Client: The target is a HEAT repeat domain-containing protein from Streptomyces: MGWTYGLIASDPAVRGVALVRLADAERNTRDALDRYNRTWRRRYSLRRKAAHRNYEEIRKHSLPDVLWDRPAGPDIVAWPGLPYALLFLEWEARYPQEWTRHAKAWGTKQGLIRDVAVAHHDETVRAKLADLIEIVVQRPYRCKDREYVRAARAVDGDDLRTRLQTAARSDNPWARRHAGYILWLLDRPEVPNTRHVWRTWLAAASGE

My starting nanobody, numbered sequentially along the chain, is: EVQLVESGGGLVQAGGSLRLSCVASGISLVGNQLAWYRQPPGNERDWVATIFLVLTDYADSVKGRFTVSRDNAKNTLYLQMNSLEPEDTATYYCWDDRHAIWGQGTLVTVSS

Modelled complex:
Amino acid sequence: MGWTYGLIASDPAVRGVALVRLADAERNTRDALDRYNRTWRRRYSLRRKAAHRNYEEIRKHSLPDVLWDRPAGPDIVAWPGLPYALLFLEWEARYPQEWTRHAKAWGTKQGLIRDVAVAHHDETVRAKLADLIEIVVQRPYRCKDREYVRAARAVDGDDLRTRLQTAARSDNPWARRHAGYILWLLDRPEVPNTRHVWRTWLAAASGE
Amino acid sequence: EVQLVESGGGLVQAGGSLRLSCVASGISLVGNQLAWYRQPPGNERDWVATIFLVLTDYADSVKGRFTVSRDNAKNTLYLQMNSLEPEDTATYYCWDDRHAIWGQGTLVTVSS
Repeated sequence: MGWTYGLIASDPAVRGVALVRLADAERNTRDALDRYNRTWRRRYSLRRKAAHRNYEEIRKHSLPDVLWDRPAGPDIVAWPGLPYALLFLEWEARYPQEWTRHAKAWGTKQGLIRDVAVAHHDETVRAKLADLIEIVVQRPYRCKDREYVRAARAVDGDDLRTRLQTAARSDNPWARRHAGYILWLLDRPEVPNTRHVWRTWLAAASGE
Repeated sequence: EVQLVESGGGLVQAGGSLRLSCVASGISLVGNQLAWYRQPPGNERDWVATIFLVLTDYADSVKGRFTVSRDNAKNTLYLQMNSLEPEDTATYYCWDDRHAIWGQGTLVTVSS
């Protein structure tokens, strides 16, 4: 799975190689699943058991499939798949058109942000989550971007607030809007992030 | 000023070891995708290793001999090079993909 770092590389040629490797991994997973499914009449046989183990092993080398194995709660902190989860989110954040074309897993994006946000992470993962929030506030809203408010609350601190304050003062109107909203919510931890709260905040910010 | 500075290069006999360092100033390396490249004399710059969080990947020619790592507290990227071969002779560069910047390089010479 080390080849997956190429999905977020700044060089489009490196991303192209990684996309080929991704397609190969998906094909291998599909072939292994088909082989397992062809053993359905042999439900207690060694052949079916072996085919199932082979499918599970091959699936661990594919995105987003490996991310379905994530543990609940605080165990996600030590999960070996956590770097791939963060990479998958960064891929959507940095290259949204490529992610949409080749992966387009909105439910996985939502679930990953929610599951990562409930745990207490070290400084490195906290800094990576702050990076993702900083990227996402710079752009027009994309599906499930609202979930990043959960991440922002989880990694709230001087580093994140400095980044959001810079974005809120920038020339980018999307950054001013999205970072301004997140900063407003961080000051009000009891306020839920709902569509109603967003619309109310936006109307007040626009109508002043 | 934003910069990456490599160090730790030098002359070493075949079979020896070296550890390269890349120290960043003006930026944080924490969480960034970072890489080592090398340029053998008279040749193009070749990829050596990449690190993203705890994920690492290596060129086939160095796999099992080289290890990339980082120290967040020192804002430093490392390349541990073991079982060095004359073919490893090159100028080694660190790369921060987030900021698209190179270091100036450190020369490694592996003698027979």

What does the site look like?

Consultant: Every structure and binding verdict here comes from computation, not measurement. The site is mostly helical. The binder's CDR2 lies against target Y5, I8, P83, Y84, L86 and L87, CDR1 meets target T124 and K128, and CDR3 reaches the target's A9–S10 loop.

Client: Would I regret ordering F52P/D97V?

Consultant: Probably; predicted binding is far worse, with no reliable pose. Binder F52 rests on target I8, L87 and K128, while D97 hydrogen-bonds to target S10 and pairs with R94. Proline lacks the aromatic bulk and valine the polar group, so either could be responsible.

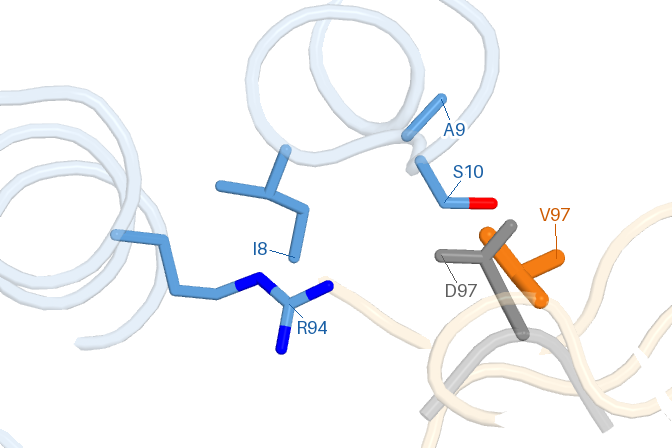
D97V overlaid on the earlier pose near target I8, A9, S10 and R94, with the old side chain gray, the new orange and the target blue. Dashes in these pictures mark polar contacts in a single prediction; a bond that most other predictions lack is treated as absent in the text.

Client: Does F52D/D97H lose affinity?

Consultant: Yes, the predicted loss is large, and no dependable pose emerges. Aspartate would bring charge into largely hydrophobic surroundings, and histidine gives up the salt bridge to target R94.

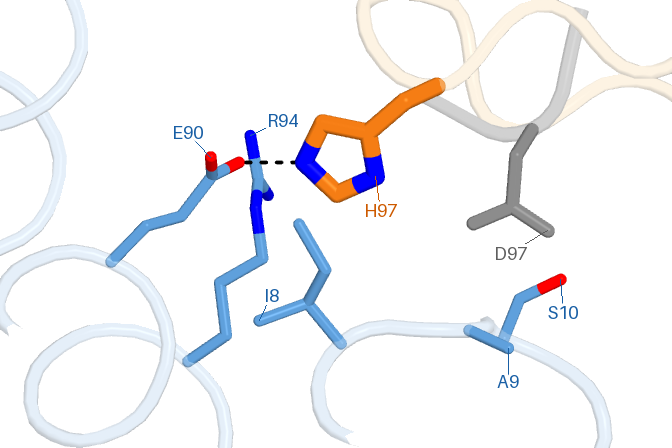
D97H near target S10, E90 and R94.

Client: Is V30I/F52Y a help, a hindrance or neither?

Consultant: A predicted help, so it becomes the baseline. Binder I30 extends valine's contact with target T124 to E123 and A127. Y52 keeps the phenylalanine's packing, adds target Y5, and hydrogen-bonds to E90 and the L87 backbone. The hydroxyl plausibly anchors the ring, though either substitution could supply the gain.

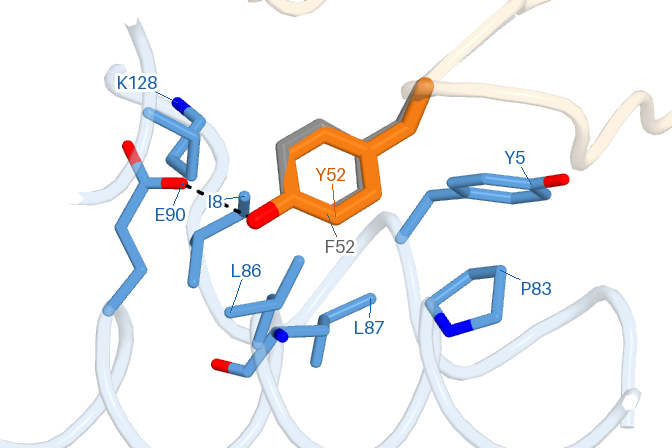
F52Y among target Y5, I8, L87, E90 and K128.

Client: Would V54P/D57M be an order I'd regret?

Consultant: Probably; modelled binding gets worse. Proline sits more closely on target P83 than valine does, and methionine touches target G2 and Y5 just as aspartate does. Elsewhere, binder I30 loses target E123 and D97 loses its packing on S10. Proline may distort CDR2, but the contacts don't settle the cause.

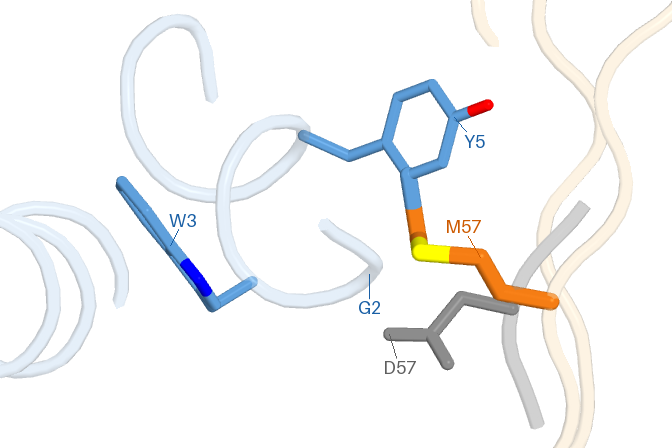
D57M beside target G2, W3 and Y5.

Client: Does D97N/R98K give up affinity?

Consultant: No, it gains predicted affinity and is the new baseline. Binder D97 bonds to target S10 but by now has no salt bridge with R94; neutral N97 bonds to the backbones of both I8 and S10. K98 retains arginine's salt bridge to target D131 and adds packing there, still near the like-charged R163. Binder Q33 also gains a bond to the target Y5 backbone. The credit belongs to the pair.

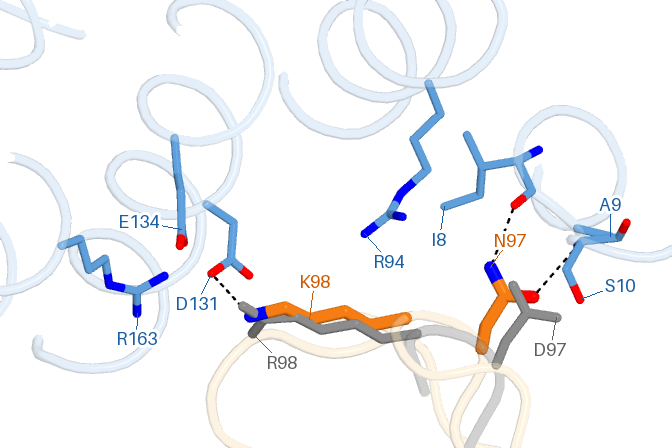
D97N/R98K with target I8, S10, D131 and R163.

Client: What's your verdict on Y52F/N97S?

Consultant: A large hindrance, as predicted here. Phenylalanine cannot make the bonds to target E90 and L87, and moves onto P83, L86 and T124. Serine loses asparagine's backbone bonds and only grazes the target. The binder shifts, bringing its Y37 and E44 into contact while G31 releases target K128. Losing polar anchors in two loops may let it slide.

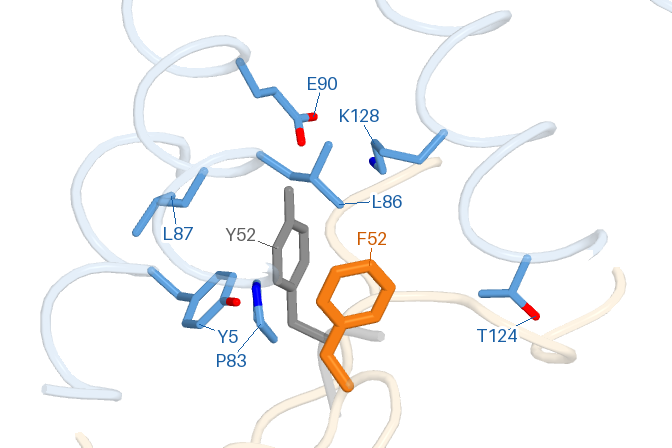
Y52F with target P83, L86, L87, E90 and T124.

Client: Would I be sorry I ordered Y52R/L55D?

Consultant: Probably; expected binding falls sharply, with no credible pose. Binder L55 normally covers target Y5, P83 and Y84, beside the Y52 ring. Both replacements are charged, which likely suits this hydrophobic patch poorly.

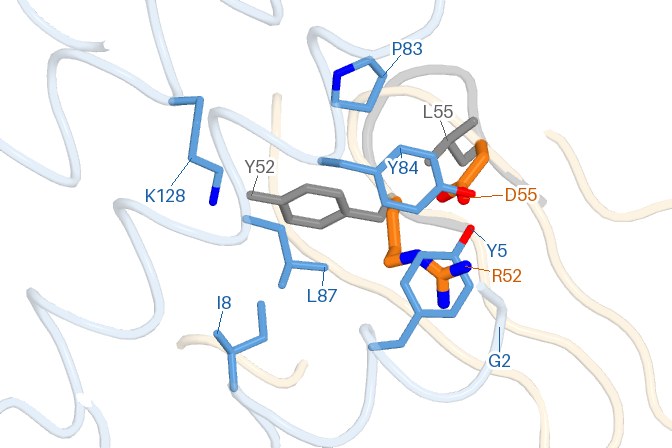
Y52R/L55D overlaid on the earlier pose near target Y5, P83, Y84 and L87.

Client: Does Y52N/L55M cost affinity?

Consultant: Yes, a great deal in the prediction, and its placement is uncertain. Methionine stays hydrophobic, whereas asparagine is probably too short to span target I8, L87 and E90 as tyrosine does. I suspect position 52, without being able to separate the two.

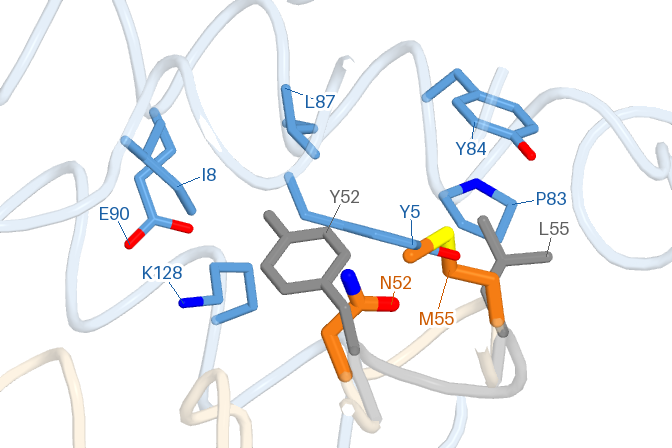
Y52N/L55M overlaid on the earlier pose near target I8, Y84, L87 and E90.

Client: Does I30P/N97V help, hinder or neither?

Consultant: It is predicted to hinder badly, leaving no trustworthy pose. Proline could reshape CDR1 where I30 meets target E123 and A127, and valine's side chain cannot bond to the I8 and S10 backbones.

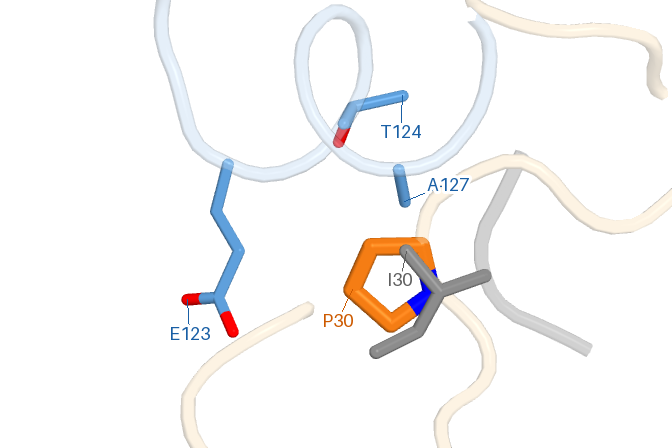
I30P beside target E123, T124 and A127.

Client: Is L53I/V54S something I'd regret?

Consultant: No, computed binding improves, making it the baseline. Binder I53 keeps leucine's contacts with target P83 and L86 and adds T124 and K128. S54, like valine, only brushes P83. Binder Y52 now also packs against P83 and L86, suggesting that the pair seats CDR2 more snugly.

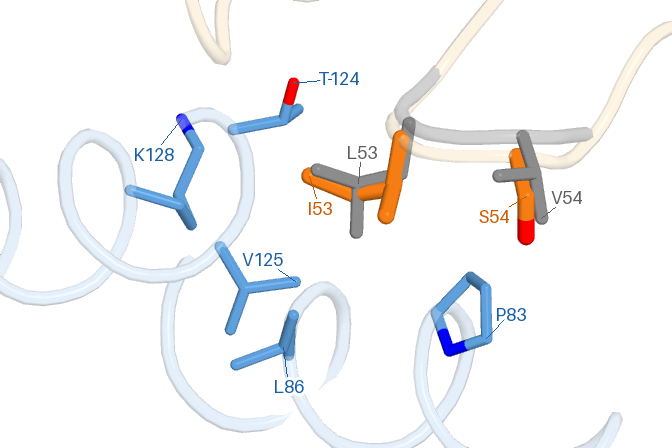
L53I/V54S with target P83, L86, T124 and K128.

Client: Does I53L/L55E lose affinity?

Consultant: Yes, predicted affinity drops steeply. L53 touches the same target residues as isoleucine, but E55 loses target Y5 while remaining against P83 and Y84. Binder Y52 loses its packing on L86, although I30 picks up T124. Charge on the hydrophobic patch seems the likelier cause, since earlier baselines accommodate L53.

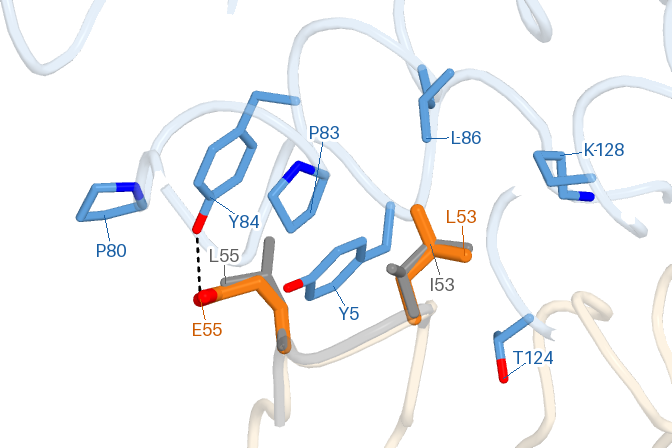
I53L/L55E with target Y5, P83, Y84 and L86.

Client: How do you judge I30R/Y52F?

Consultant: A major hindrance in the model, with no convincing pose. Arginine replaces compact packing on target E123 and A127 with a long, charged chain. Phenylalanine removes the hydroxyl from a residue now bonded to target E90 and the L86 and L87 backbones. The starting design does dock with F52, so that alone may not explain it.

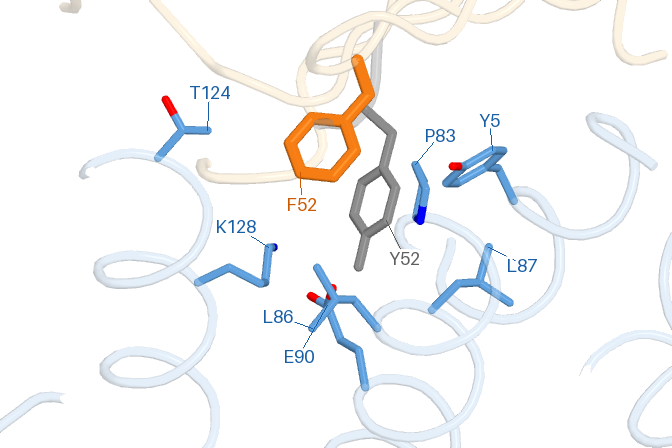
Y52F with target L86, L87, E90 and K128.

Client: Would I regret Q33M/Y52E?

Consultant: Probably; predicted binding is much weaker and the pose unresolved. Methionine cannot reproduce glutamine's side-chain hydrogen bonding, and Q33 bonds to the target Y5 backbone. Glutamate removes the ring and would put negative charge near target E90.

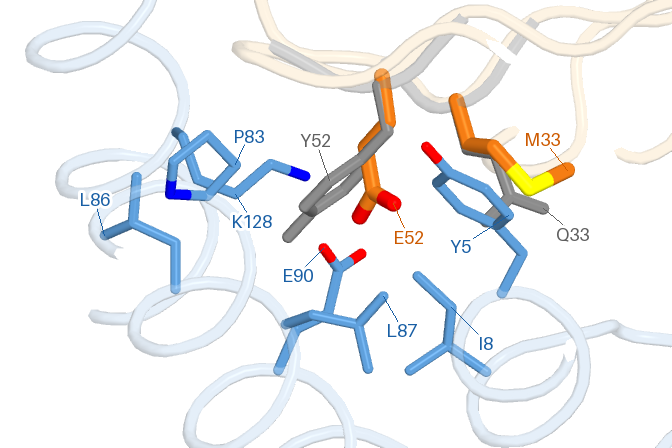
Q33M/Y52E overlaid on the earlier pose near target Y5, I8, L87 and E90.

Client: Is affinity lost with Y52H/L55Y?

Consultant: Yes, the expected loss is large, without a reliable pose. Histidine is aromatic but shorter than tyrosine, so it may miss target E90. Tyrosine at 55 may crowd the space leucine fills against target Y5, P83 and Y84.

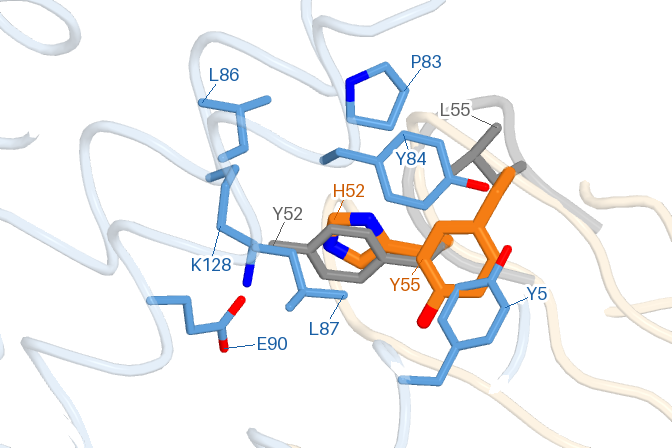
Y52H/L55Y overlaid on the earlier pose near target Y5, P83, Y84 and E90.

Client: And your verdict on I30W/N97I?

Consultant: A large predicted hindrance. Despite its size, W30 keeps target E123 but loses A127. I97 forfeits asparagine's hydrogen bonds and scarcely reaches target S10. Binder Q33, Y52 and L55 each lose an interaction with target Y5, suggesting that the disturbance spreads across the interface.

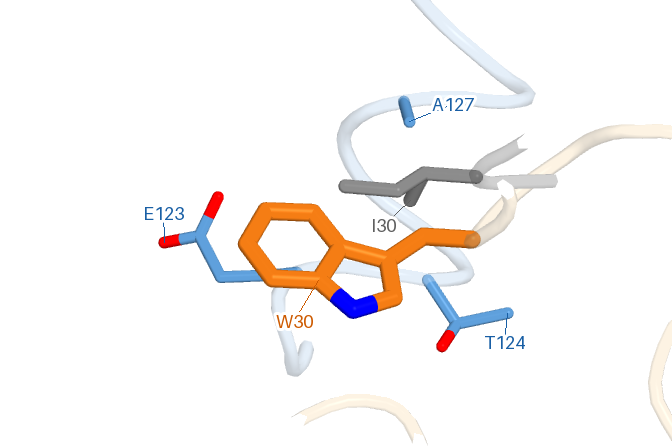
I30W beside target E123, T124 and A127.

Client: Which design comes out best?

Consultant: The one carrying V30I/F52Y/L53I/V54S/D97N/R98K. It has a confidently modelled interface and far better predicted binding than the start: EVQLVESGGGLVQAGGSLRLSCVASGISLIGNQLAWYRQPPGNERDWVATIYISLTDYADSVKGRFTVSRDNAKNTLYLQMNSLEPEDTATYYCWDNKHAIWGQGTLVTVSS

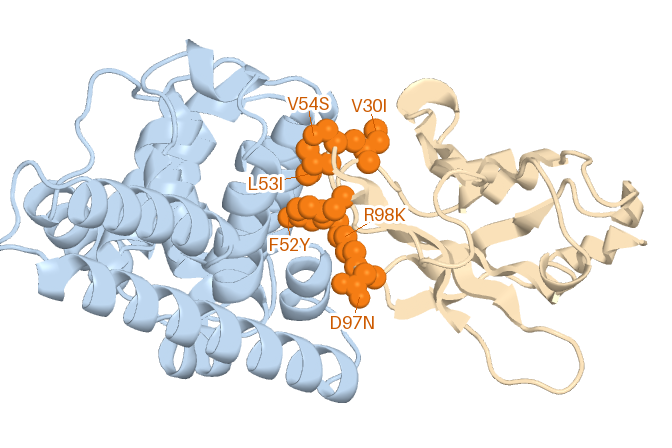
The final complex, target pale blue and binder pale orange, with side chains that differ from the start as orange spheres.

Client: So what does this target want?

Consultant: The predictions favor tyrosine at binder position 52, its ring packed among target Y5, I8, P83, L86 and L87 and its hydroxyl available to E90. Around it, they favor medium-sized aliphatic side chains: I53 against target P83 and L86, L55 against Y5 and Y84, and I30 against E123 and A127. Binder Q33 and N97 supply amides for the target backbone at Y5, I8 and S10, while K98 offers positive charge to target D131.

They disfavor charge at 52 or 55, hydrophobic residues at 97, proline at 30, 52 or 54, and very large side chains at 30. Every mutant pairs two substitutions, so these individual preferences remain inferences.